The binder covered a helical surface of a nitrate/nitrite sensing domain-containing protein from an unclassified Campylobacter. This surface combines exposed hydrophobic side chains with a strongly charged area rich in lysine and arginine.

Target sequence: MKLIDNINIATQTLAYVNFLYAKERAGLERATANAIFVTSMPTQIAAYNKFLSLITEQEAFVKLFKNFANKDDIAFYDNAINDKSFNEVQKMRDILIAKYTQGEYGVPAKTWFDTITQKIDVLKMCKIRL

The starting design was a 64-residue, three-helix minibinder: DNRIVKEVKKAVKNDPKAARYQLKEVEEDIKELKKLLKSGGDKKVIKKALKELRKFEKVLKKAL

Predicted starting complex, target first:
Amino acid sequence: MKLIDNINIATQTLAYVNFLYAKERAGLERATANAIFVTSMPTQIAAYNKFLSLITEQEAFVKLFKNFANKDDIAFYDNAINDKSFNEVQKMRDILIAKYTQGEYGVPAKTWFDTITQKIDVLKMCKIRL
Amino acid sequence: DNRIVKEVKKAVKNDPKAARYQLKEVEEDIKELKKLLKSGGDKKVIKKALKELRKFEKVLKKAL
Repeated sequence: MKLIDNINIATQTLAYVNFLYAKERAGLERATANAIFVTSMPTQIAAYNKFLSLITEQEAFVKLFKNFANKDDIAFYDNAINDKSFNEVQKMRDILIAKYTQGEYGVPAKTWFDTITQKIDVLKMCKIRL
Repeated sequence: DNRIVKEVKKAVKNDPKAARYQLKEVEEDIKELKKLLKSGGDKKVIKKALKELRKFEKVLKKAL
């Protein structure tokens, strides 16, 4: 009984912590791409690779969250990501990726910052639920 | 760890306003982990996460 309870507590705690790590990486992505969009200049390869690594790290932490989270928490997360800010962030990511060697992204930095902030606020609601 | 510190320094240099937003969010997450610790979350996992977030917080504060 006590060993099983400790495993369940550890699993739930790991789900929560990995979810927080994903959210923290989204904050770093916000700052990184904001700097890129402000300049409208081609992105240097090192900065571009940093931007991509932040996205990949978020995906990895979400996968770990889903490995540890119960089905109800996964379902809550899967519903929360239907918020339009998630798709809008992805569209702006796709633009940056498509144009990083050219610049002239056509993405106002304020639009990027406000949209990914909305996404992060939705993620904060999931954190409270969890 | 070295990657996170390097990324934080670059972010603060390029956009101090965005860095202040990040600092606020890190401080909120530290507070939430302390609450989780008090409500019976796994101490080993939480203490490791707190150590990492406090290191991140220190780097942000020093750079700002």

All structures and outcomes here were computed, and none was measured in a lab. Each round mutated the best design so far, called the parent. Mutations always refer to the binder.

## Round 1: V45A/F56L

V45A/F56L ranked worse than the starting design. In the binder's third helix, V45 had rested against target T13, L14 and V17, and F56 against target L28. Both replacements were smaller and may have left hydrophobic surface uncovered, but the variant had no reliable pose to check.

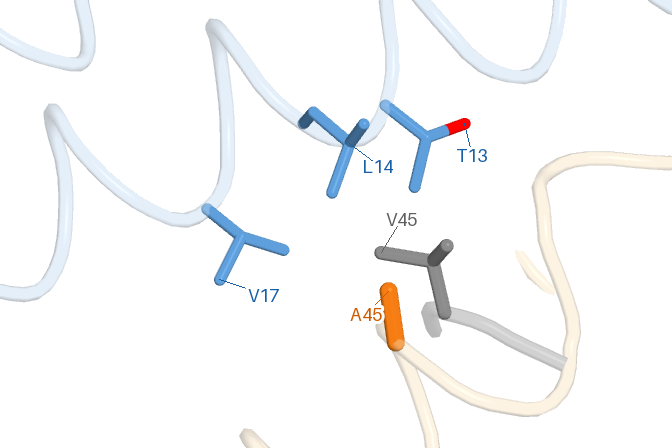
V45A near target T13, L14 and V17, with the old side chain in gray, the new one in orange and target residues in blue. The close-ups each come from a single predicted structure, whose polar contacts are dashed; the text follows the consensus of the predictions, so the two can differ.

## Round 2: E25R/L53A

E25R/L53A was a predicted loss. Binder E25, in helix 2, had formed salt bridges with target R30 and K124, so arginine probably brought repulsion. Alanine also removed most of the side chain that had touched target E24. The model could not place the variant with confidence.

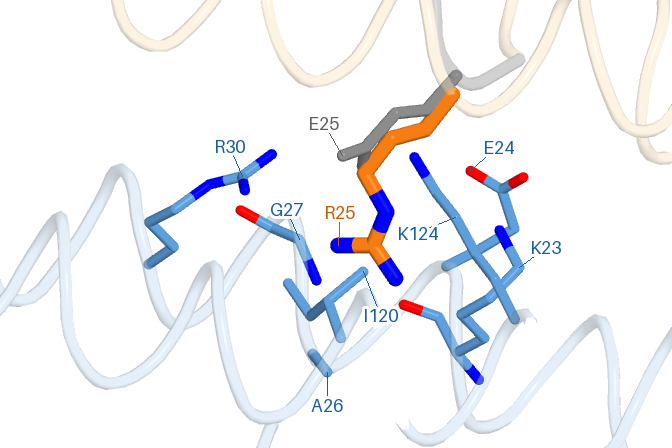
E25R overlaid on the parent's pose, near target R30 and K124.

## Round 3: D29E/L53F

D29E/L53F was predicted to impair binding. Binder D29 had paired with target K23 and K127, close to the like-charged E24. Glutamate kept the charge but extended it, while phenylalanine added bulk beside target E24. Without a dependable pose, the cause stayed unclear.

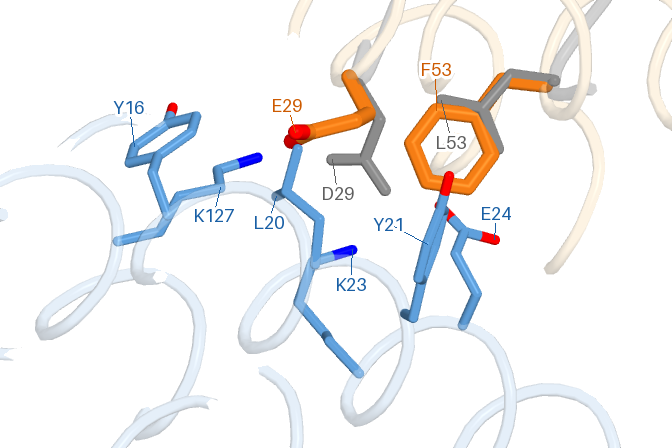
D29E/L53F overlaid on the parent's pose, near target L20, Y21, K23, E24 and K127.

## Round 4: E32S/L53F

E32S/L53F gave a large predicted gain and became the parent. Binder E32 had only grazed target Y16 and K127, whereas serine hydrogen-bonded to K127. F53 reached target L20 and Y21 as well as E24, plausibly filling space that leucine had left open. Binder K17 also met target F113, while binder L33 left target Y16.

L53F had also been in the round 3 loss, so its partner mutation mattered.

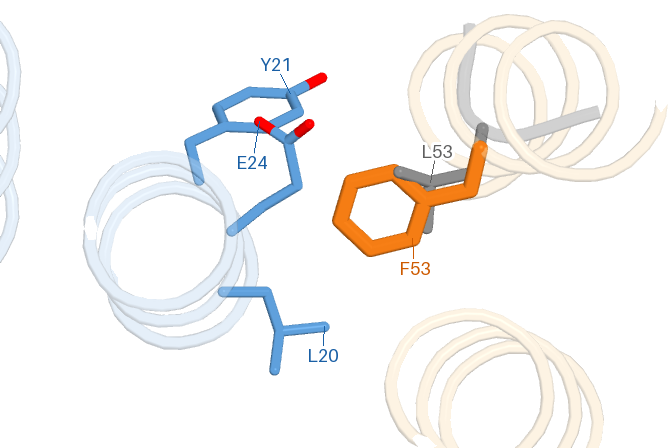
L53F near target L20, Y21 and E24.

## Round 5: Y21A/E25D

Y21A/E25D ranked far worse. The ring of binder Y21, in helix 2, had lain against target F113 and T117, and alanine removed it. Aspartate shortened the acid that had bridged target R30 and K124 but kept its charge. Losing the ring was the more drastic change, though no trustworthy pose emerged to separate the effects.

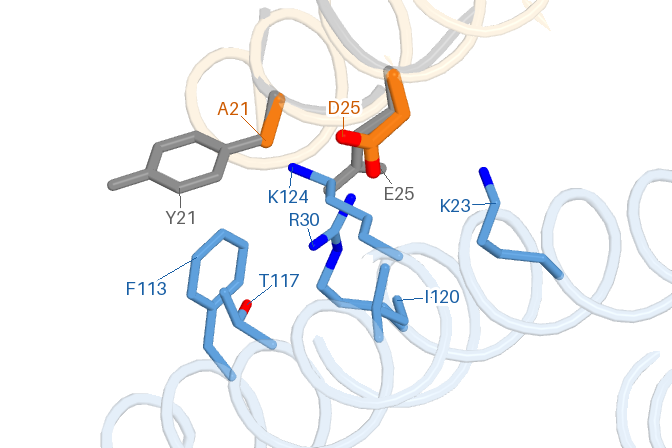
Y21A/E25D overlaid on the parent's pose, near target R30, F113, T117 and K124.

## Round 6: Q22L/F56M

With Q22L/F56M, the model found binding much less likely and settled on no clear pose. Binder Q22 had sat against target G27 and hydrogen-bonded to the backbone of target E24, which a leucine side chain cannot do. Methionine replaced a ring that had contacted target E24 and L28.

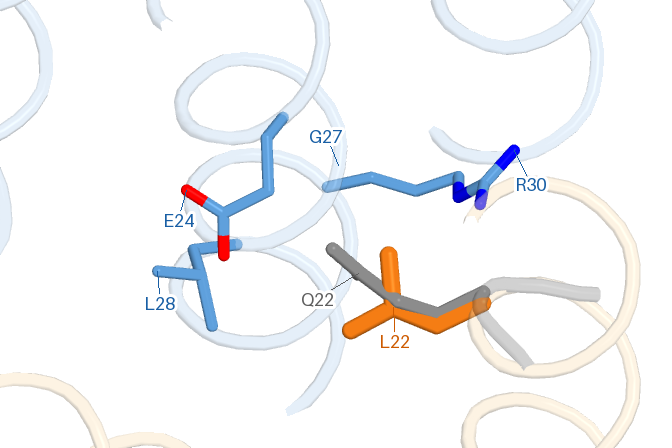
Q22L overlaid on the parent's pose, near target E24, G27 and L28.

## Round 7: E7V/E25Q

E7V/E25Q was predicted to be highly damaging. Binder E7, in helix 1, had touched target K50, and binder E25 had paired with target R30 and K124. Both mutations removed negative charge facing basic residues, a plausible explanation, although the variant's placement was uncertain.

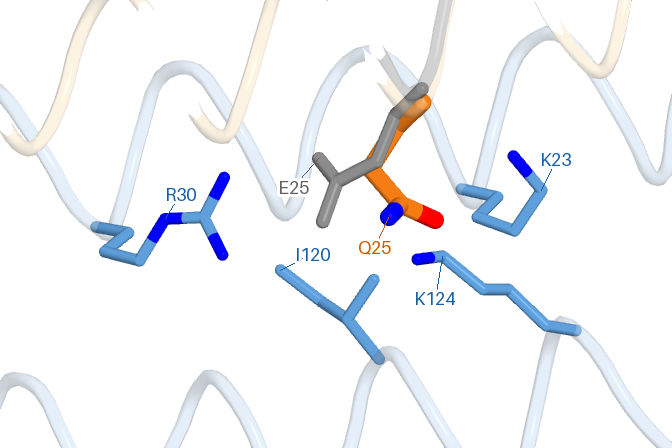
E25Q overlaid on the parent's pose, near target R30 and K124.

## Round 8: Y21N/I46V

Y21N/I46V produced a large predicted loss, with no convincing pose. Asparagine offered a small polar group where the binder's tyrosine had covered target F113 and T117. Valine trimmed a carbon from binder I46, which had touched target T13. As in round 5, the missing ring was a reasonable suspect.

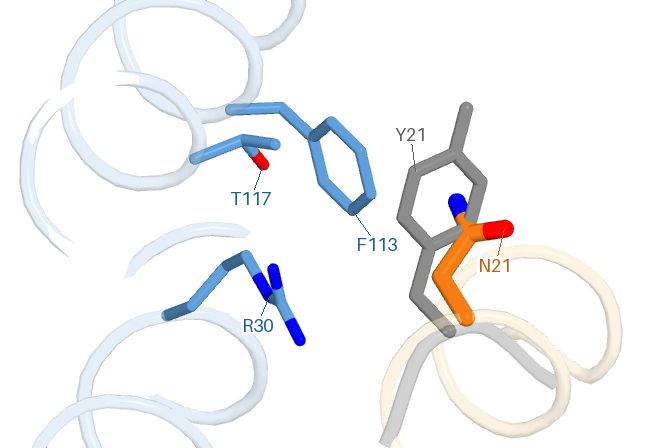
Y21N overlaid on the parent's pose, near target R30, F113 and T117.

## Round 9: Y21E/D29G

Y21E/D29G was predicted to impair binding severely. Glutamate put a charge where the binder's ring had met target F113. Glycine removed the side chain that had touched target L20 and paired with K23 and K127, and it may also have loosened helix 2. The pose was too uncertain to distinguish these causes.

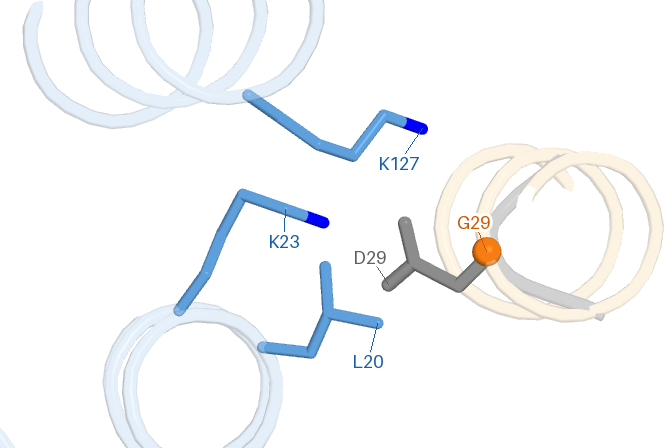
D29G overlaid on the parent's pose, near target L20, K23 and K127.

## Round 10: K17Y/F53V

K17Y/F53V ranked far below the parent. Binder K17 had leaned on target F113, but tyrosine found no consistent partner. V53 kept target E24 and lost L20 and Y21, and binder E52 lost its hydrogen bond to target Y21. This suggested that position 53 needed reach, though K17Y may have contributed.

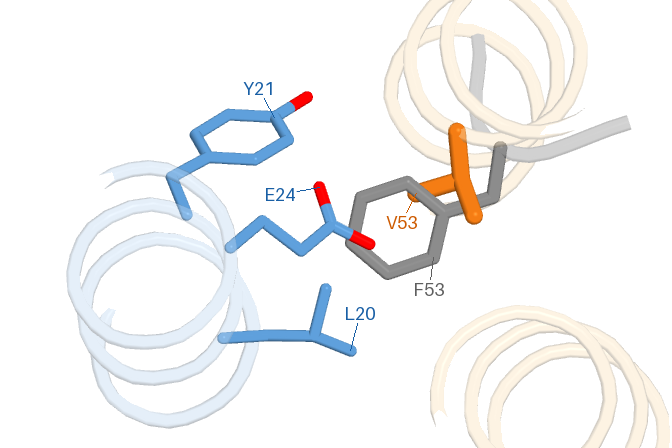
F53V near target L20, Y21 and E24.

## Round 11: E7W/Q22H

E7W/Q22H was far less likely to bind, by the model. Tryptophan put a bulky, uncharged ring beside target K50. Histidine replaced the glutamine that had bonded to the backbone of target E24, next to G27. Either could have disturbed the fit, and no reliable pose showed which.

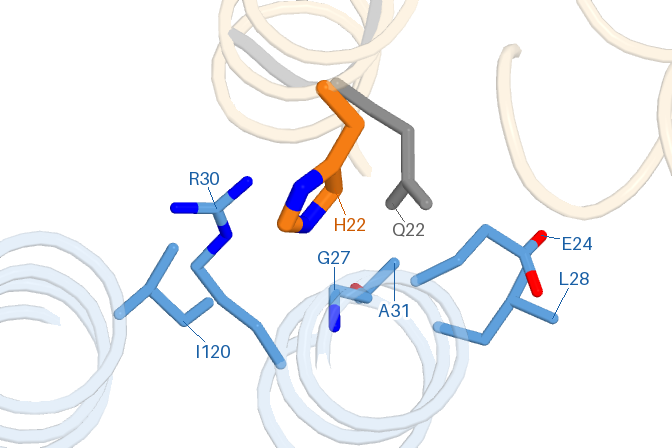
Q22H overlaid on the parent's pose, near target E24, G27 and L28.

## Round 12: E25D/E52I

E25D/E52I was predicted to be advantageous and was carried forward. Binder D25 kept the salt bridges to target R30 and K124 without glutamate's close approach to target D121, perhaps easing repulsion. I52 gave up the hydrogen bond to target Y21 but stayed against it, a suitable setting for a hydrophobic side chain.

Binder A49 also reached target Y21 and binder V8 met target L28, while binder E7 left target K50. Since D25 was acceptable here, Y21A looked more responsible for round 5.

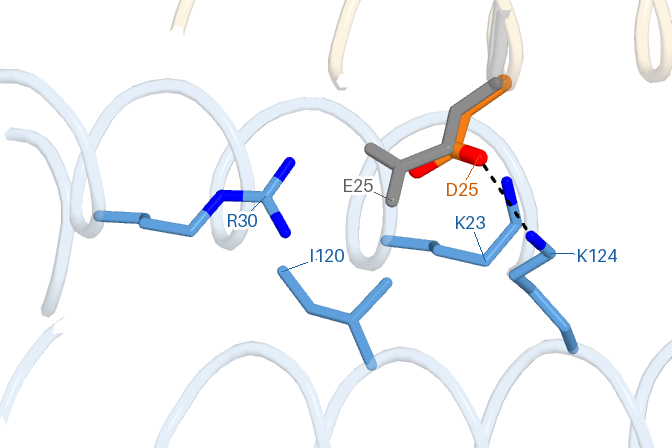
E25D near target K23, R30, I120 and K124.

## Round 13: D25E/D29S

D25E/D29S was a large predicted loss and could not be positioned confidently. Glutamate had already served at position 25 in earlier parents, so suspicion fell mainly on D29S. It removed the charge that had paired with target K23 and K127 and shrank a side chain touching target L20.

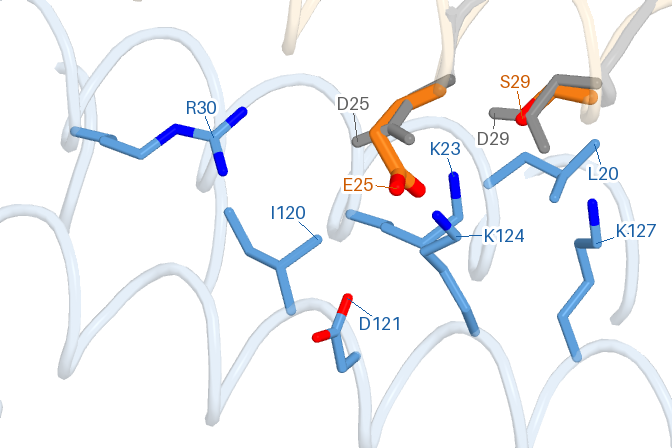
D25E/D29S overlaid on the parent's pose, near target K23, R30, K124 and K127.

## Round 14: V26K/D29W

V26K/D29W ranked much worse. Binder V26 had only brushed target E24. Lysine there added positive charge near target K23, while tryptophan replaced the acid between target K23 and K127 with a large ring. Lost salt bridges and crowding were both plausible, but the model offered no firm pose.

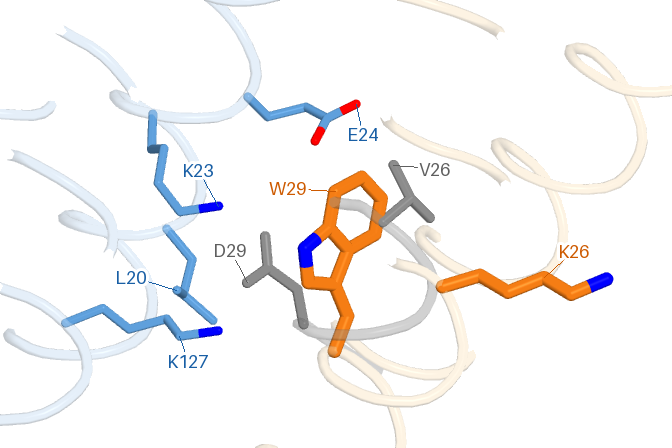
V26K/D29W overlaid on the parent's pose, near target L20, K23, E24 and K127.

## Round 15: G41R/V45I

G41R/V45I was predicted to be damaging. In the binder's loop before helix 3, R41 packed against target I9, which glycine had hardly reached. I45 kept target T13 and L14 but lost V17, hinting that the larger side chain shifted the fit.

Binder D29 left target L20, and binder A49 left target Y21. Binder D42's hydrogen bond to target T13 no longer used the backbone, and binder E28 gained a backbone hydrogen bond with target K127. The new contacts apparently did not compensate.

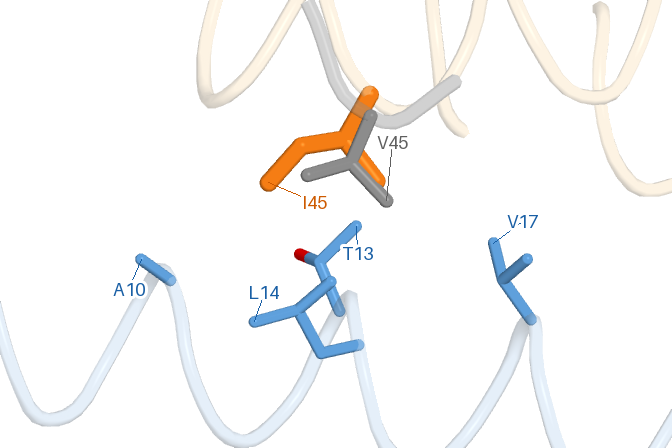
V45I near target A10, T13, L14 and V17.

## Round 16: K10E/F56M

K10E/F56M was predicted to improve binding and became the parent. Binder F56 had by now been only skimming target E24 and R25, whereas the flexible methionine settled against E24. Binder E10 made no stable contact, but replacing a lysine near target K50 may have improved the electrostatics.

Binder E7 formed a salt bridge with target K50 and touched target L28, which binder V8 left. Binder D29 no longer sat close to target E24. The presence of M56 in this gain made Q22L the likelier problem in round 6.

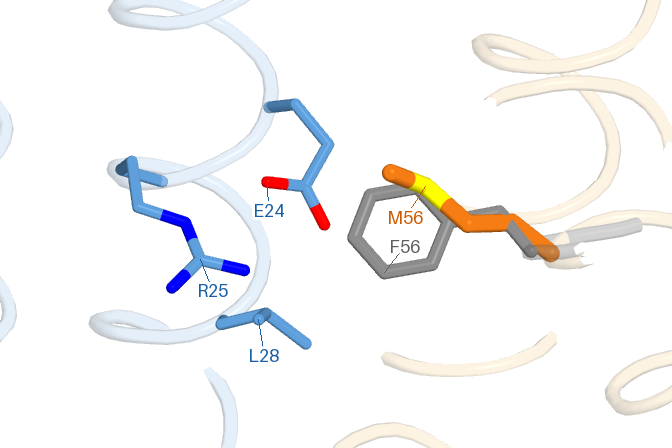
F56M near target E24, R25 and L28.

## Round 17: Y21F/A49K

Y21F/A49K led to a steep predicted loss and an unresolved pose. Phenylalanine kept the binder ring that had contacted target R30, F113 and T117, dropping only its hydroxyl. Lysine put a long, charged chain where binder A49 had nestled against target V17 and Y21. Crowding seemed likelier, but a role for the hydroxyl could not be excluded.

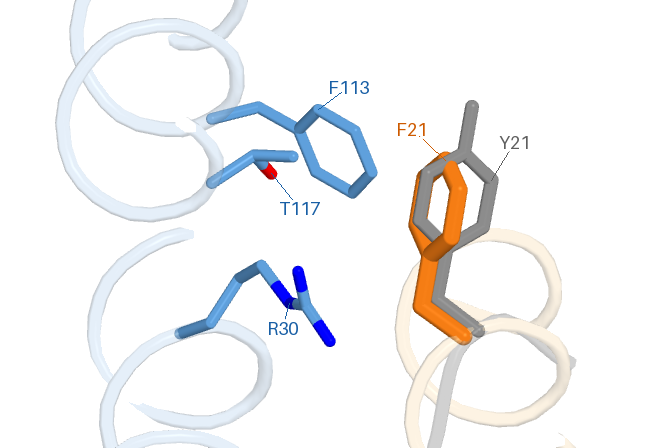
Y21F overlaid on the parent's pose, near target R30, F113 and T117.

## Round 18: Q22H/K48L

Q22H/K48L was predicted to be tolerated, ranking about level with the parent, which was kept. Binder H22 lost the hydrogen bond to target E24's backbone but retained the other one to that residue, and touched E24, G27 and L28. Binder K48 had scarcely reached target Y21, and leucine made no lasting contact.

Binder V8 regained target L28 and binder D25 paired with target R30, while binder E7, N14 and D15 lost packing against target L28, A35 and A31, respectively. Histidine's fit here pointed toward E7W in round 11, although the parents differed.

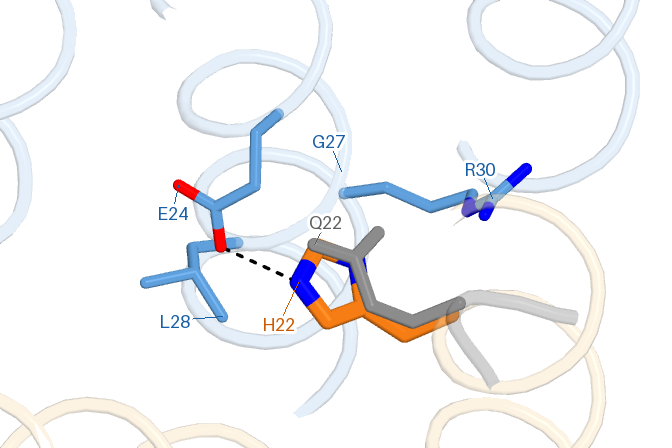
Q22H near target E24, G27, L28 and R30.

## The final design

The best design came from round 16 and carried K10E/E25D/E32S/E52I/L53F/F56M. It ranked far better than the start and had a confidently predicted interface.

Final sequence: DNRIVKEVKEAVKNDPKAARYQLKDVEEDIKSLKKLLKSGGDKKVIKKALKIFRKMEKVLKKAL

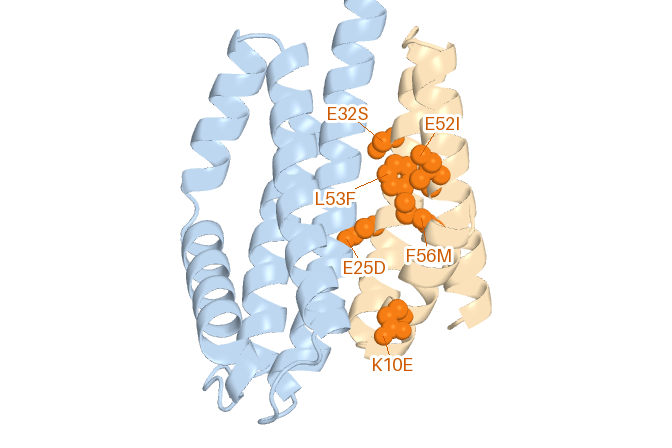
The final complex, with the target in pale blue, the binder in pale orange and side chains that differ from the start as orange spheres.

Because mutations came in pairs, individual preferences remain inferences. Along the target's hydrophobic strip from T13 to Y21, the predictions favored binder V45, a small A49, a hydrophobic I52 and a large ring at 53. A flexible M56 suited target E24, and binder Y21 was preferred over the patch at target F113 and T117.

Against the target's basic residues, the predictions favored acids: binder E7 toward R25 and K50, D25 toward K124, and D29 between K23 and K127, with S32 also hydrogen-bonding to K127. Binder position 22 appeared to need a hydrogen-bonding side chain, glutamine or histidine, for target E24.

The changes to avoid, by these predictions, were removing the binder's negative charge at 7, 25 or 29, replacing Y21 or D29, shrinking 53, resizing 45 and putting a long, charged side chain at 49.